Biochemist: Which surface of the target does this binder cover? The target is the biotin carboxyl carrier protein of acetyl-CoA carboxylase from Clostridiaceae, and the binder has 80 residues.

Target: MDYKAIQELIKTLSQSNVTTLEIESDGVRIKMCKDENKRKSNNEVEFIKQDEKIENVSDDASTSIPKENEIVVDDKNIEIVKSPIVGTFYESSAPGKEPFVKVGSKVNVGDTLCIIEAMKLMNEITSEVNGEIVEILVENEDMVEYGQPIFKINTKS

Starting binder: GLMMLIEMAYELLEEIKEAENEYELEERIRIYNRLMRMIIERIDRYPVSEKELMEARQITMMIVEEIARKEKIFEERRNQ

Folding the sequences together gives this model.
Amino acid sequence: MDYKAIQELIKTLSQSNVTTLEIESDGVRIKMCKDENKRKSNNEVEFIKQDEKIENVSDDASTSIPKENEIVVDDKNIEIVKSPIVGTFYESSAPGKEPFVKVGSKVNVGDTLCIIEAMKLMNEITSEVNGEIVEILVENEDMVEYGQPIFKINTKS
Amino acid sequence: GLMMLIEMAYELLEEIKEAENEYELEERIRIYNRLMRMIIERIDRYPVSEKELMEARQITMMIVEEIARKEKIFEERRNQ
Repeated sequence: MDYKAIQELIKTLSQSNVTTLEIESDGVRIKMCKDENKRKSNNEVEFIKQDEKIENVSDDASTSIPKENEIVVDDKNIEIVKSPIVGTFYESSAPGKEPFVKVGSKVNVGDTLCIIEAMKLMNEITSEVNGEIVEILVENEDMVEYGQPIFKINTKS
Repeated sequence: GLMMLIEMAYELLEEIKEAENEYELEERIRIYNRLMRMIIERIDRYPVSEKELMEARQITMMIVEEIARKEKIFEERRNQ
């Protein structure tokens, strides 16, 4: 299989309306899906996080974090923490432990906010600012992508 | 297998180096996110050698560093 052809397919899939492409050559099968932002991006982003073959446990589509206090901040003092890698978000260092931070937590530069695990490495994500967590945009064990916003921190006072 | 995905990652690194604007970079980042999901899934579902695991980590670091470098360059151009 020609690697240049595969890379052109990746680019084309990224730019087209094709939602699924499957290629098999020389015993290698490659399946690419482009469906992360379709209708689900309106209010059911969490609904796409699993193929619920067996799970009939209902997830209320409204599990997004409620906006408490409605802190209407005009962005001048909001620092957005984005994932520096693709991986799995963990809110704590181990199952059953309290999260590193919660909405309302005060943080200082260097404080651990979460762990993102990829390829068997646990990567601690630390704050680069002093401030207060005003929003956590993902849930424990969610897959995150490079550049995906994870926390909003109010740096004012 | 995993080595083929890693080879695709090396090719993607070169395409990221050649991105000429923020739009092209963003498209390459989307491809990177997809490729990394495939690599991570393969590592999670199948046994991999320590060498394969280390190589996957290495190319991932190189790509992330190059993306960050390009983002800074394009951000500085916008501020000029």

Structural biologist: The binder's second and third helices cover a patch of strands and loops that includes the target's Val86, Met119, Met143, Glu145 and Tyr146. Its first helix lies against the target's N-terminal helix. All the structures and binding effects here are computed, and none is measured.

Biochemist: In the binder's first helix, Leu12 only grazes the target's Gln7. Does mutating leucine 12 to glutamine weaken or strengthen the grip?

Structural biologist: Neither, the predicted grip is essentially unchanged. Glutamine grazes the same residue, suggesting a peripheral position, though the binder's Tyr32 loses touch with the target's Tyr146. The starting design remains the current lead.

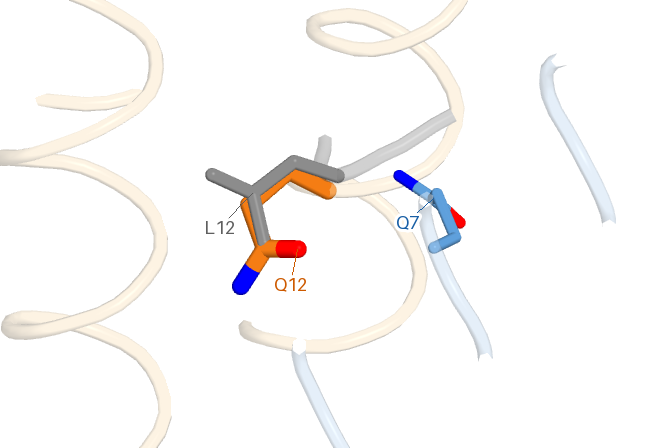
Leucine 12 to glutamine beside the target's Gln7, with the old side chain gray, the new one orange and target residues blue. Throughout, dashed lines are the polar contacts of just the one model drawn; the text follows the consensus of the predictions, so the two can differ.

Biochemist: Ile40, in the second helix, rests on the target's Val86 and Met143. What does isoleucine 40 to proline do to complex formation?

Structural biologist: Complex formation is predicted to be strongly disfavoured. Proline keeps only the Met143 contact. The binder shifts, and its Met36 and Leu53 leave the target's Met119 while its Ile39 moves in. Proline probably both covers less hydrophobic surface and distorts the helix.

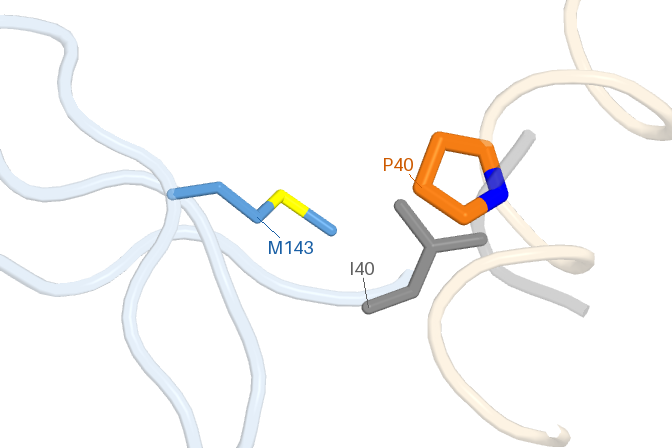
Isoleucine 40 to proline near the target's Met143, with the old binder overlaid on the new pose.

Biochemist: One turn back, Met36 lies against the target's Val86 and Met119. Does methionine 36 to tyrosine hurt or help binding?

Structural biologist: It hurts badly in the prediction. Tyrosine reaches both residues, but the binder moves and its Ile40 loses the target's Met143. A rigid ring may fit poorly where a flexible chain can settle.

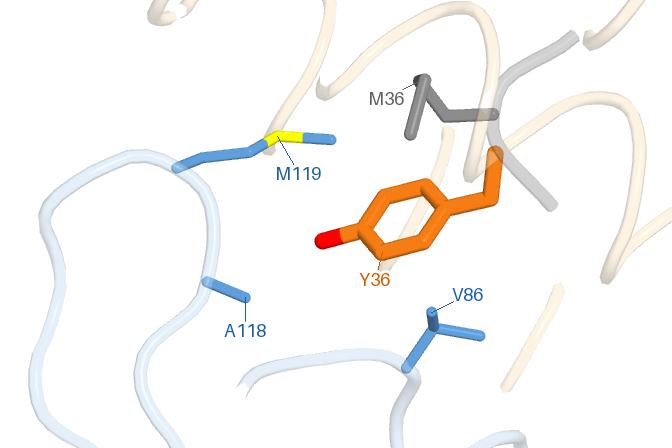
Methionine 36 to tyrosine with the target's Val86, Ala118 and Met119.

Biochemist: Glu11, in the first helix, touches the target's Gln7. Which way does binding go with glutamic acid 11 to arginine?

Structural biologist: No real change is predicted. Arginine meets the target's Tyr3 instead, and in the shifted pose the binder's Leu53 loses the target's Lys120. The charge here seems to matter little.

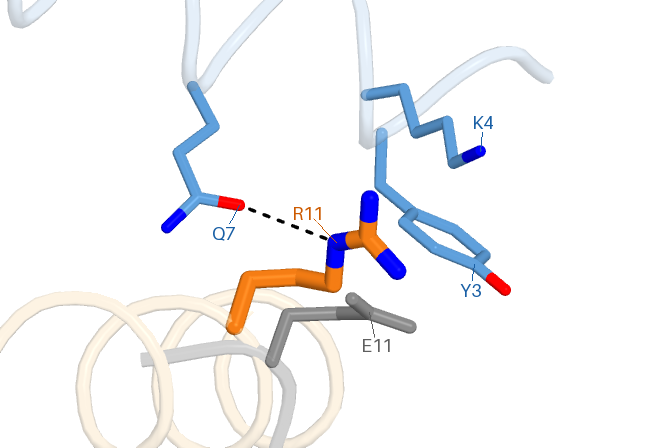
Glutamic acid 11 to arginine with the target's Tyr3, Lys4 and Gln7.

Biochemist: Arg34, in the second helix, just brushes the target's Lys34. Does arginine 34 to valine make a better binder?

Structural biologist: No, it is predicted to be about the same. The pose adjusts and valine nestles against the target's Ile10 and Met32, so added hydrophobic contact need not bring a gain.

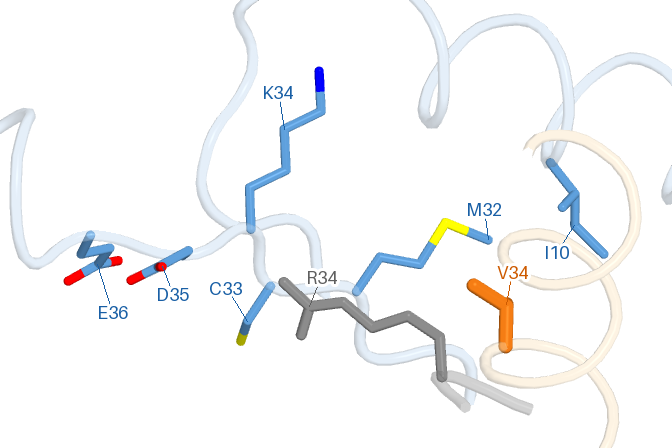
Arginine 34 to valine with the target's Ile10, Met32 and Lys34.

Biochemist: The first helix's Glu7 leans on the target's Tyr3. What happens to affinity with glutamic acid 7 to glutamine?

Structural biologist: Predicted affinity holds steady. Glutamine finds no lasting partner, and the binder's Leu53 slips off the target's Lys120 as the pose shifts. The Tyr3 contact here appears dispensable.

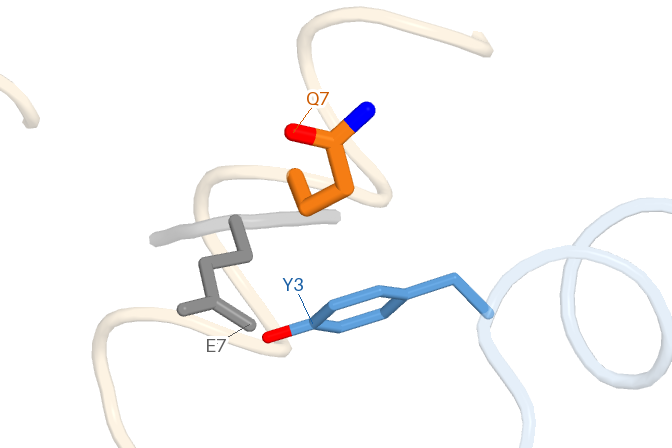
Glutamic acid 7 to glutamine near the target's Tyr3.

Biochemist: In the third helix, Val64 makes only glancing contact with the target's Pro84 and Tyr146. How does valine 64 to tyrosine affect the grip?

Structural biologist: It weakens the predicted grip. Tyrosine makes fuller contact with both residues, but the binder shifts, perhaps because the ring needs more room than the gap offers.

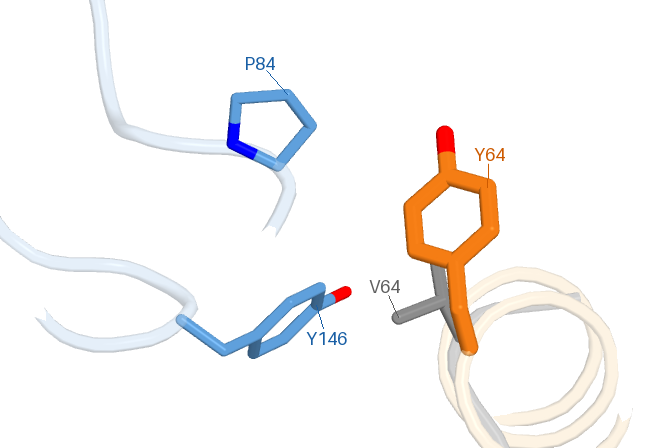
Valine 64 to tyrosine with the target's Pro84 and Tyr146.

Biochemist: Back to Met36, against the target's Val86 and Met119. What do you expect of complex formation with methionine 36 to leucine?

Structural biologist: It is predicted to be disfavoured, though less than with tyrosine. Leucine keeps both contacts in a shifted pose. Hydrophobicity alone seems insufficient, and methionine's slender, unbranched shape probably fits best.

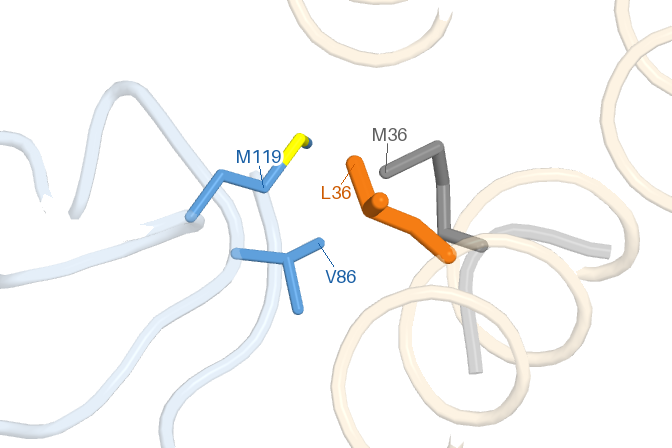
Methionine 36 to leucine with the target's Val86 and Met119.

Biochemist: Arg57, in the third helix, hydrogen-bonds to the backbone of the target's Met119 and lies along Met119 and Leu121. Does arginine 57 to tyrosine hurt or help?

Structural biologist: It is predicted to hurt a great deal. Tyrosine still touches both residues, but the hydrogen bond is gone and the binder adopts a different pose. Arginine's long chain and hydrogen-donating tip likely anchor this end of the interface.

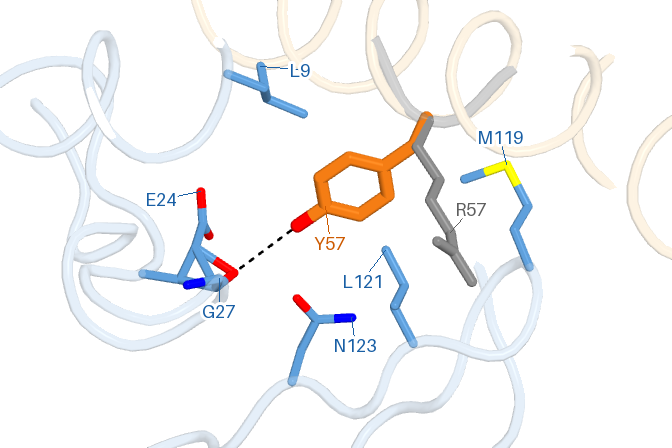
Arginine 57 to tyrosine near the target's Met119 and Leu121, with the old binder overlaid on the new pose.

Biochemist: Further along that helix, Ile67 sits against the target's Tyr146. In which direction does isoleucine 67 to methionine move binding?

Structural biologist: Upward: predicted binding improves, and this variant becomes the current lead. Methionine keeps the Tyr146 contact. The pose shifts, with the binder's Ile31 gaining the target's Tyr3 and its Leu53 losing the target's Lys120. A flexible, sulfur-containing chain may mould better to the aromatic ring.

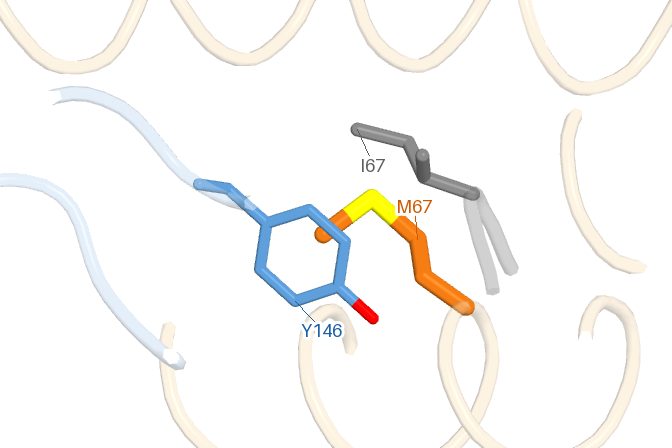
Isoleucine 67 to methionine beside the target's Tyr146.

Biochemist: With Met67 now against the target's Tyr146, does methionine 67 to valine give a better binder?

Structural biologist: No, a worse one by prediction. Valine still touches Tyr146, but the binder moves, so its Glu71 no longer lies against that ring and its Ile31 leaves the target's Tyr3. Valine may be too short to maintain the fit.

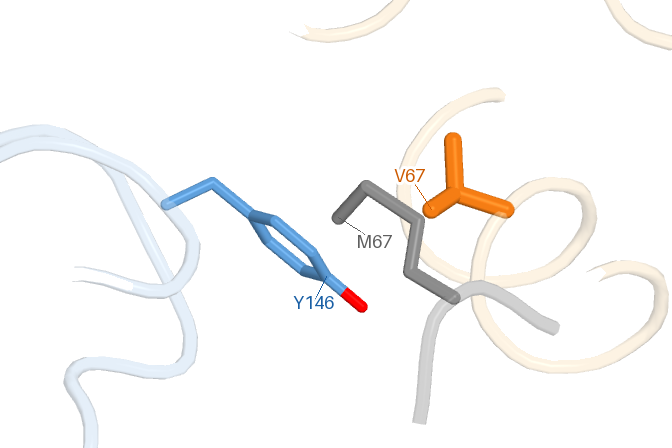
Methionine 67 to valine beside the target's Tyr146.

Biochemist: Asn33, in the second helix, touches the target's Glu145 and hydrogen-bonds to the backbone of Tyr146. What becomes of affinity with asparagine 33 to leucine?

Structural biologist: Predicted affinity falls sharply. The variant has no reliable placement on the target, so I can't describe its contacts. Leucine is similar in size but its side chain cannot hydrogen-bond, which suggests that the bond helps position the binder.

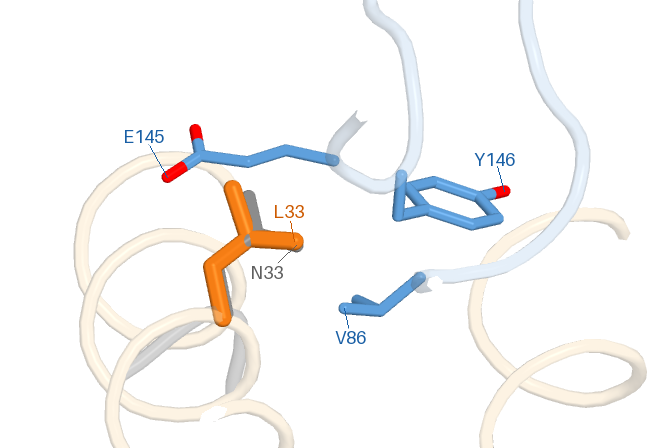
Asparagine 33 to leucine, overlaid on the earlier design's pose, with the target's Val86, Glu145 and Tyr146.

Biochemist: Thr60, in the third helix, presses on the target's Met119. Does threonine 60 to alanine loosen or tighten the grip?

Structural biologist: It tightens the predicted grip, so the current lead now carries Ala60 as well as Met67. Alanine hardly reaches Met119, and as the binder shifts its Ile31 leaves the target's Tyr3. The contacts don't explain the gain, though alanine favours helices and may give Met119 more room.

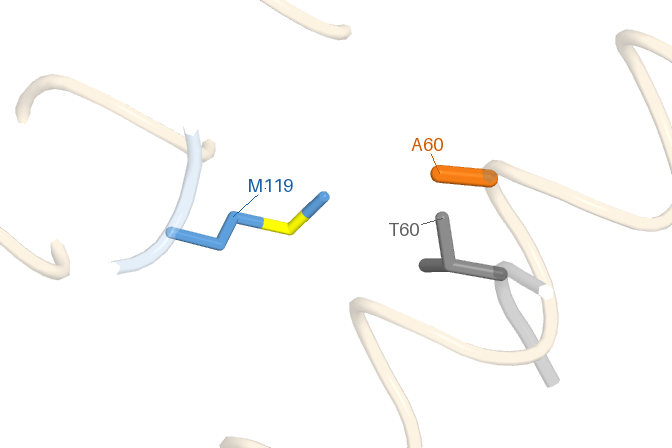
Threonine 60 to alanine beside the target's Met119.

Biochemist: In this lead, Val64 rests against the target's Tyr146. How does valine 64 to tyrosine affect complex formation now?

Structural biologist: It is again predicted to be disfavoured. Tyrosine keeps the contact but the pose shifts. The same result in both backgrounds suggests limited space here.

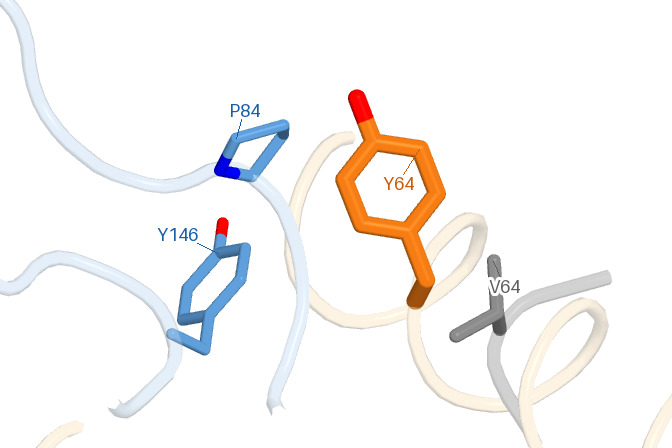
Valine 64 to tyrosine with the target's Pro84 and Tyr146.

Biochemist: Met67 still lies on the target's Tyr146. Does methionine 67 to phenylalanine hurt or help?

Structural biologist: It hurts predicted binding. Phenylalanine meets Tyr146 in a shifted pose. Aromatic rings can pair well, but this one is probably too bulky or stiff for the spot.

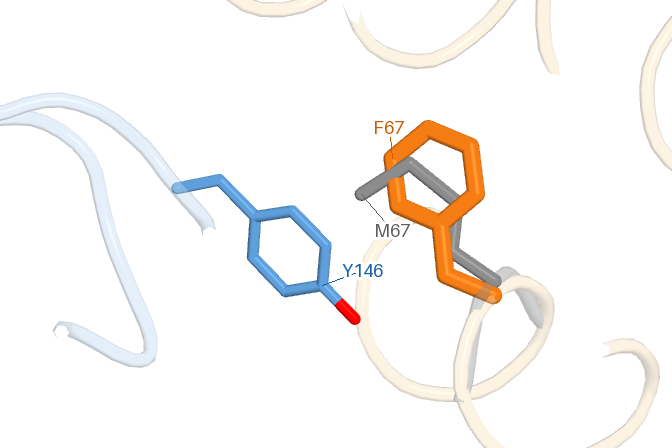
Methionine 67 to phenylalanine beside the target's Tyr146, with the old binder overlaid on the new pose.

Biochemist: Tyr32, in the second helix, contacts the target's Val86 and Tyr146. Where does binding go with tyrosine 32 to asparagine?

Structural biologist: Neither up nor down, by prediction. Asparagine only skims those residues. The binder's Asn33 gains a hydrogen bond to the target's Glu145, and its Ile39 and Ile40 take over from Met36 against the target's Met119. These changes may offset the missing ring, and the lead keeps Tyr32.

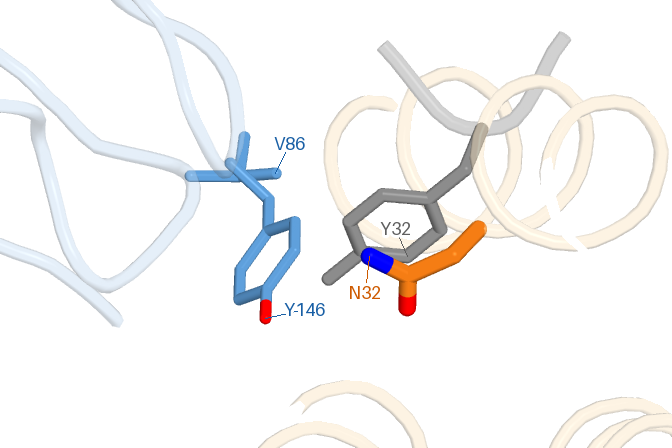
Tyrosine 32 to asparagine with the target's Val86 and Tyr146.

Biochemist: Returning to Met67 and its contact with the target's Tyr146, does methionine 67 to glutamine make a better binder?

Structural biologist: No, it is predicted to be worse. Glutamine touches Tyr146 too, with the binder shifted. It has similar length and flexibility but a polar tip, so methionine's advantage probably combines shape with nonpolar character.

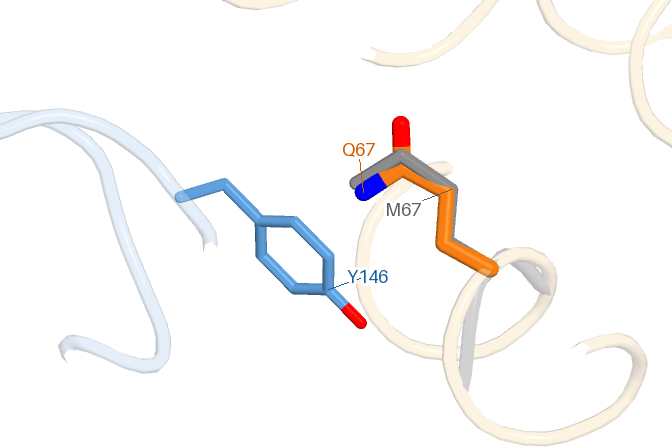
Methionine 67 to glutamine beside the target's Tyr146, with the old binder overlaid on the new pose.

Biochemist: Glu15, in the first helix, lies against the target's Gln7 and hydrogen-bonds to it. What happens to affinity with glutamic acid 15 to methionine?

Structural biologist: It is expected to stay about level. Methionine gives up the bond and just brushes the target's Ile10. A hydrogen bond at the rim may be worth little, since water can replace it.

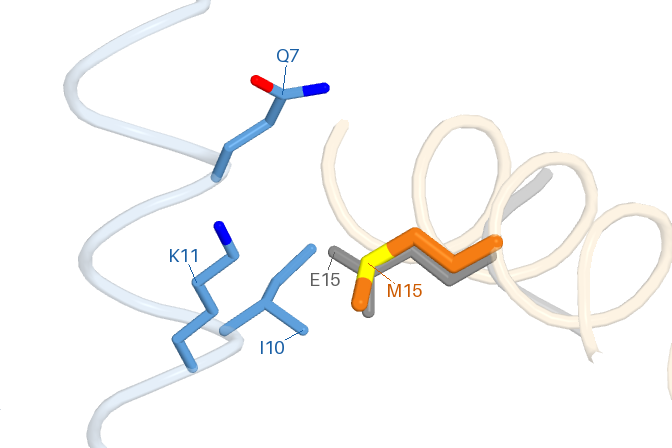
Glutamic acid 15 to methionine with the target's Gln7, Ile10 and Lys11.

Biochemist: Ile40 still covers the target's Val86 and Met143. Does isoleucine 40 to serine weaken or strengthen the grip?

Structural biologist: It weakens the predicted grip. Serine loses Val86 and scarcely reaches Met143, while the binder shifts and its Met36 leaves the target's Met119. Serine and proline both uncover Val86, which points to a need for a sizeable hydrophobic side chain.

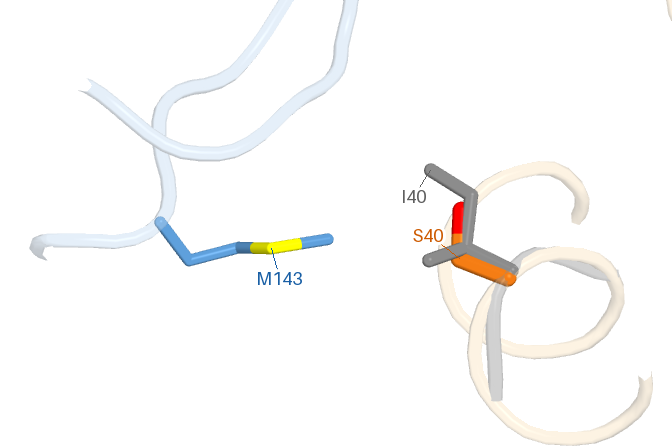
Isoleucine 40 to serine near the target's Met143, with the old binder overlaid on the new pose.

Biochemist: Which design comes out best overall?

Structural biologist: The one with just two mutations, isoleucine 67 to methionine and threonine 60 to alanine. It is predicted to bind far better than the starting design, with a confidently modelled interface.

Final binder: GLMMLIEMAYELLEEIKEAENEYELEERIRIYNRLMRMIIERIDRYPVSEKELMEARQIAMMIVEEMARKEKIFEERRNQ

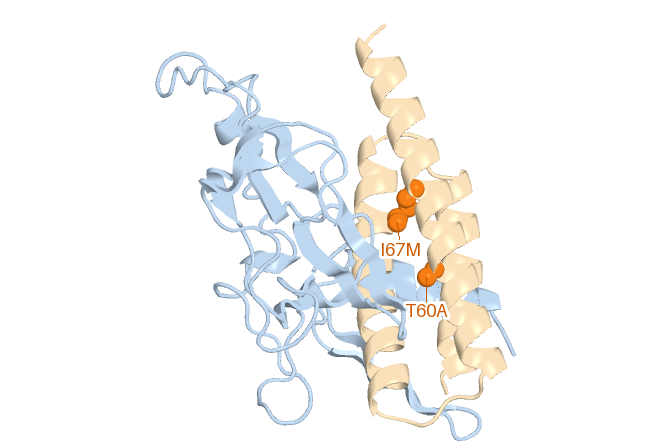
The final complex, with the target pale blue, the binder pale orange and the side chains that differ from the start as orange spheres.

Biochemist: So what does this target want from a binder?

Structural biologist: The predictions favour a closely fitted hydrophobic centre, with the binder's Met36 and Ile40 covering the target's Val86, Met119 and Met143. On either side they favour hydrogen bonds to the target's backbone, from the binder's Asn33 to Tyr146 and from its Arg57 to Met119. The binder's Arg37 also forms a salt bridge with the target's Glu145, and its Glu71 a hydrogen bond with Tyr146, though no variant tests either position.

Along the third helix, they favour a small alanine at 60 facing the target's Met119, then a compact valine at 64 and a flexible, nonpolar methionine at 67 beside Tyr146. Binder positions 7, 11, 12, 15, 32 and 34 each tolerate the mutation tried, without predicted gain.

The things to avoid are aromatic rings at 36, 57, 64 and 67, leucine at 33 or 36, proline or serine at 40, and a short or polar side chain at 67. Here the predictions reward a good fit more than added contact.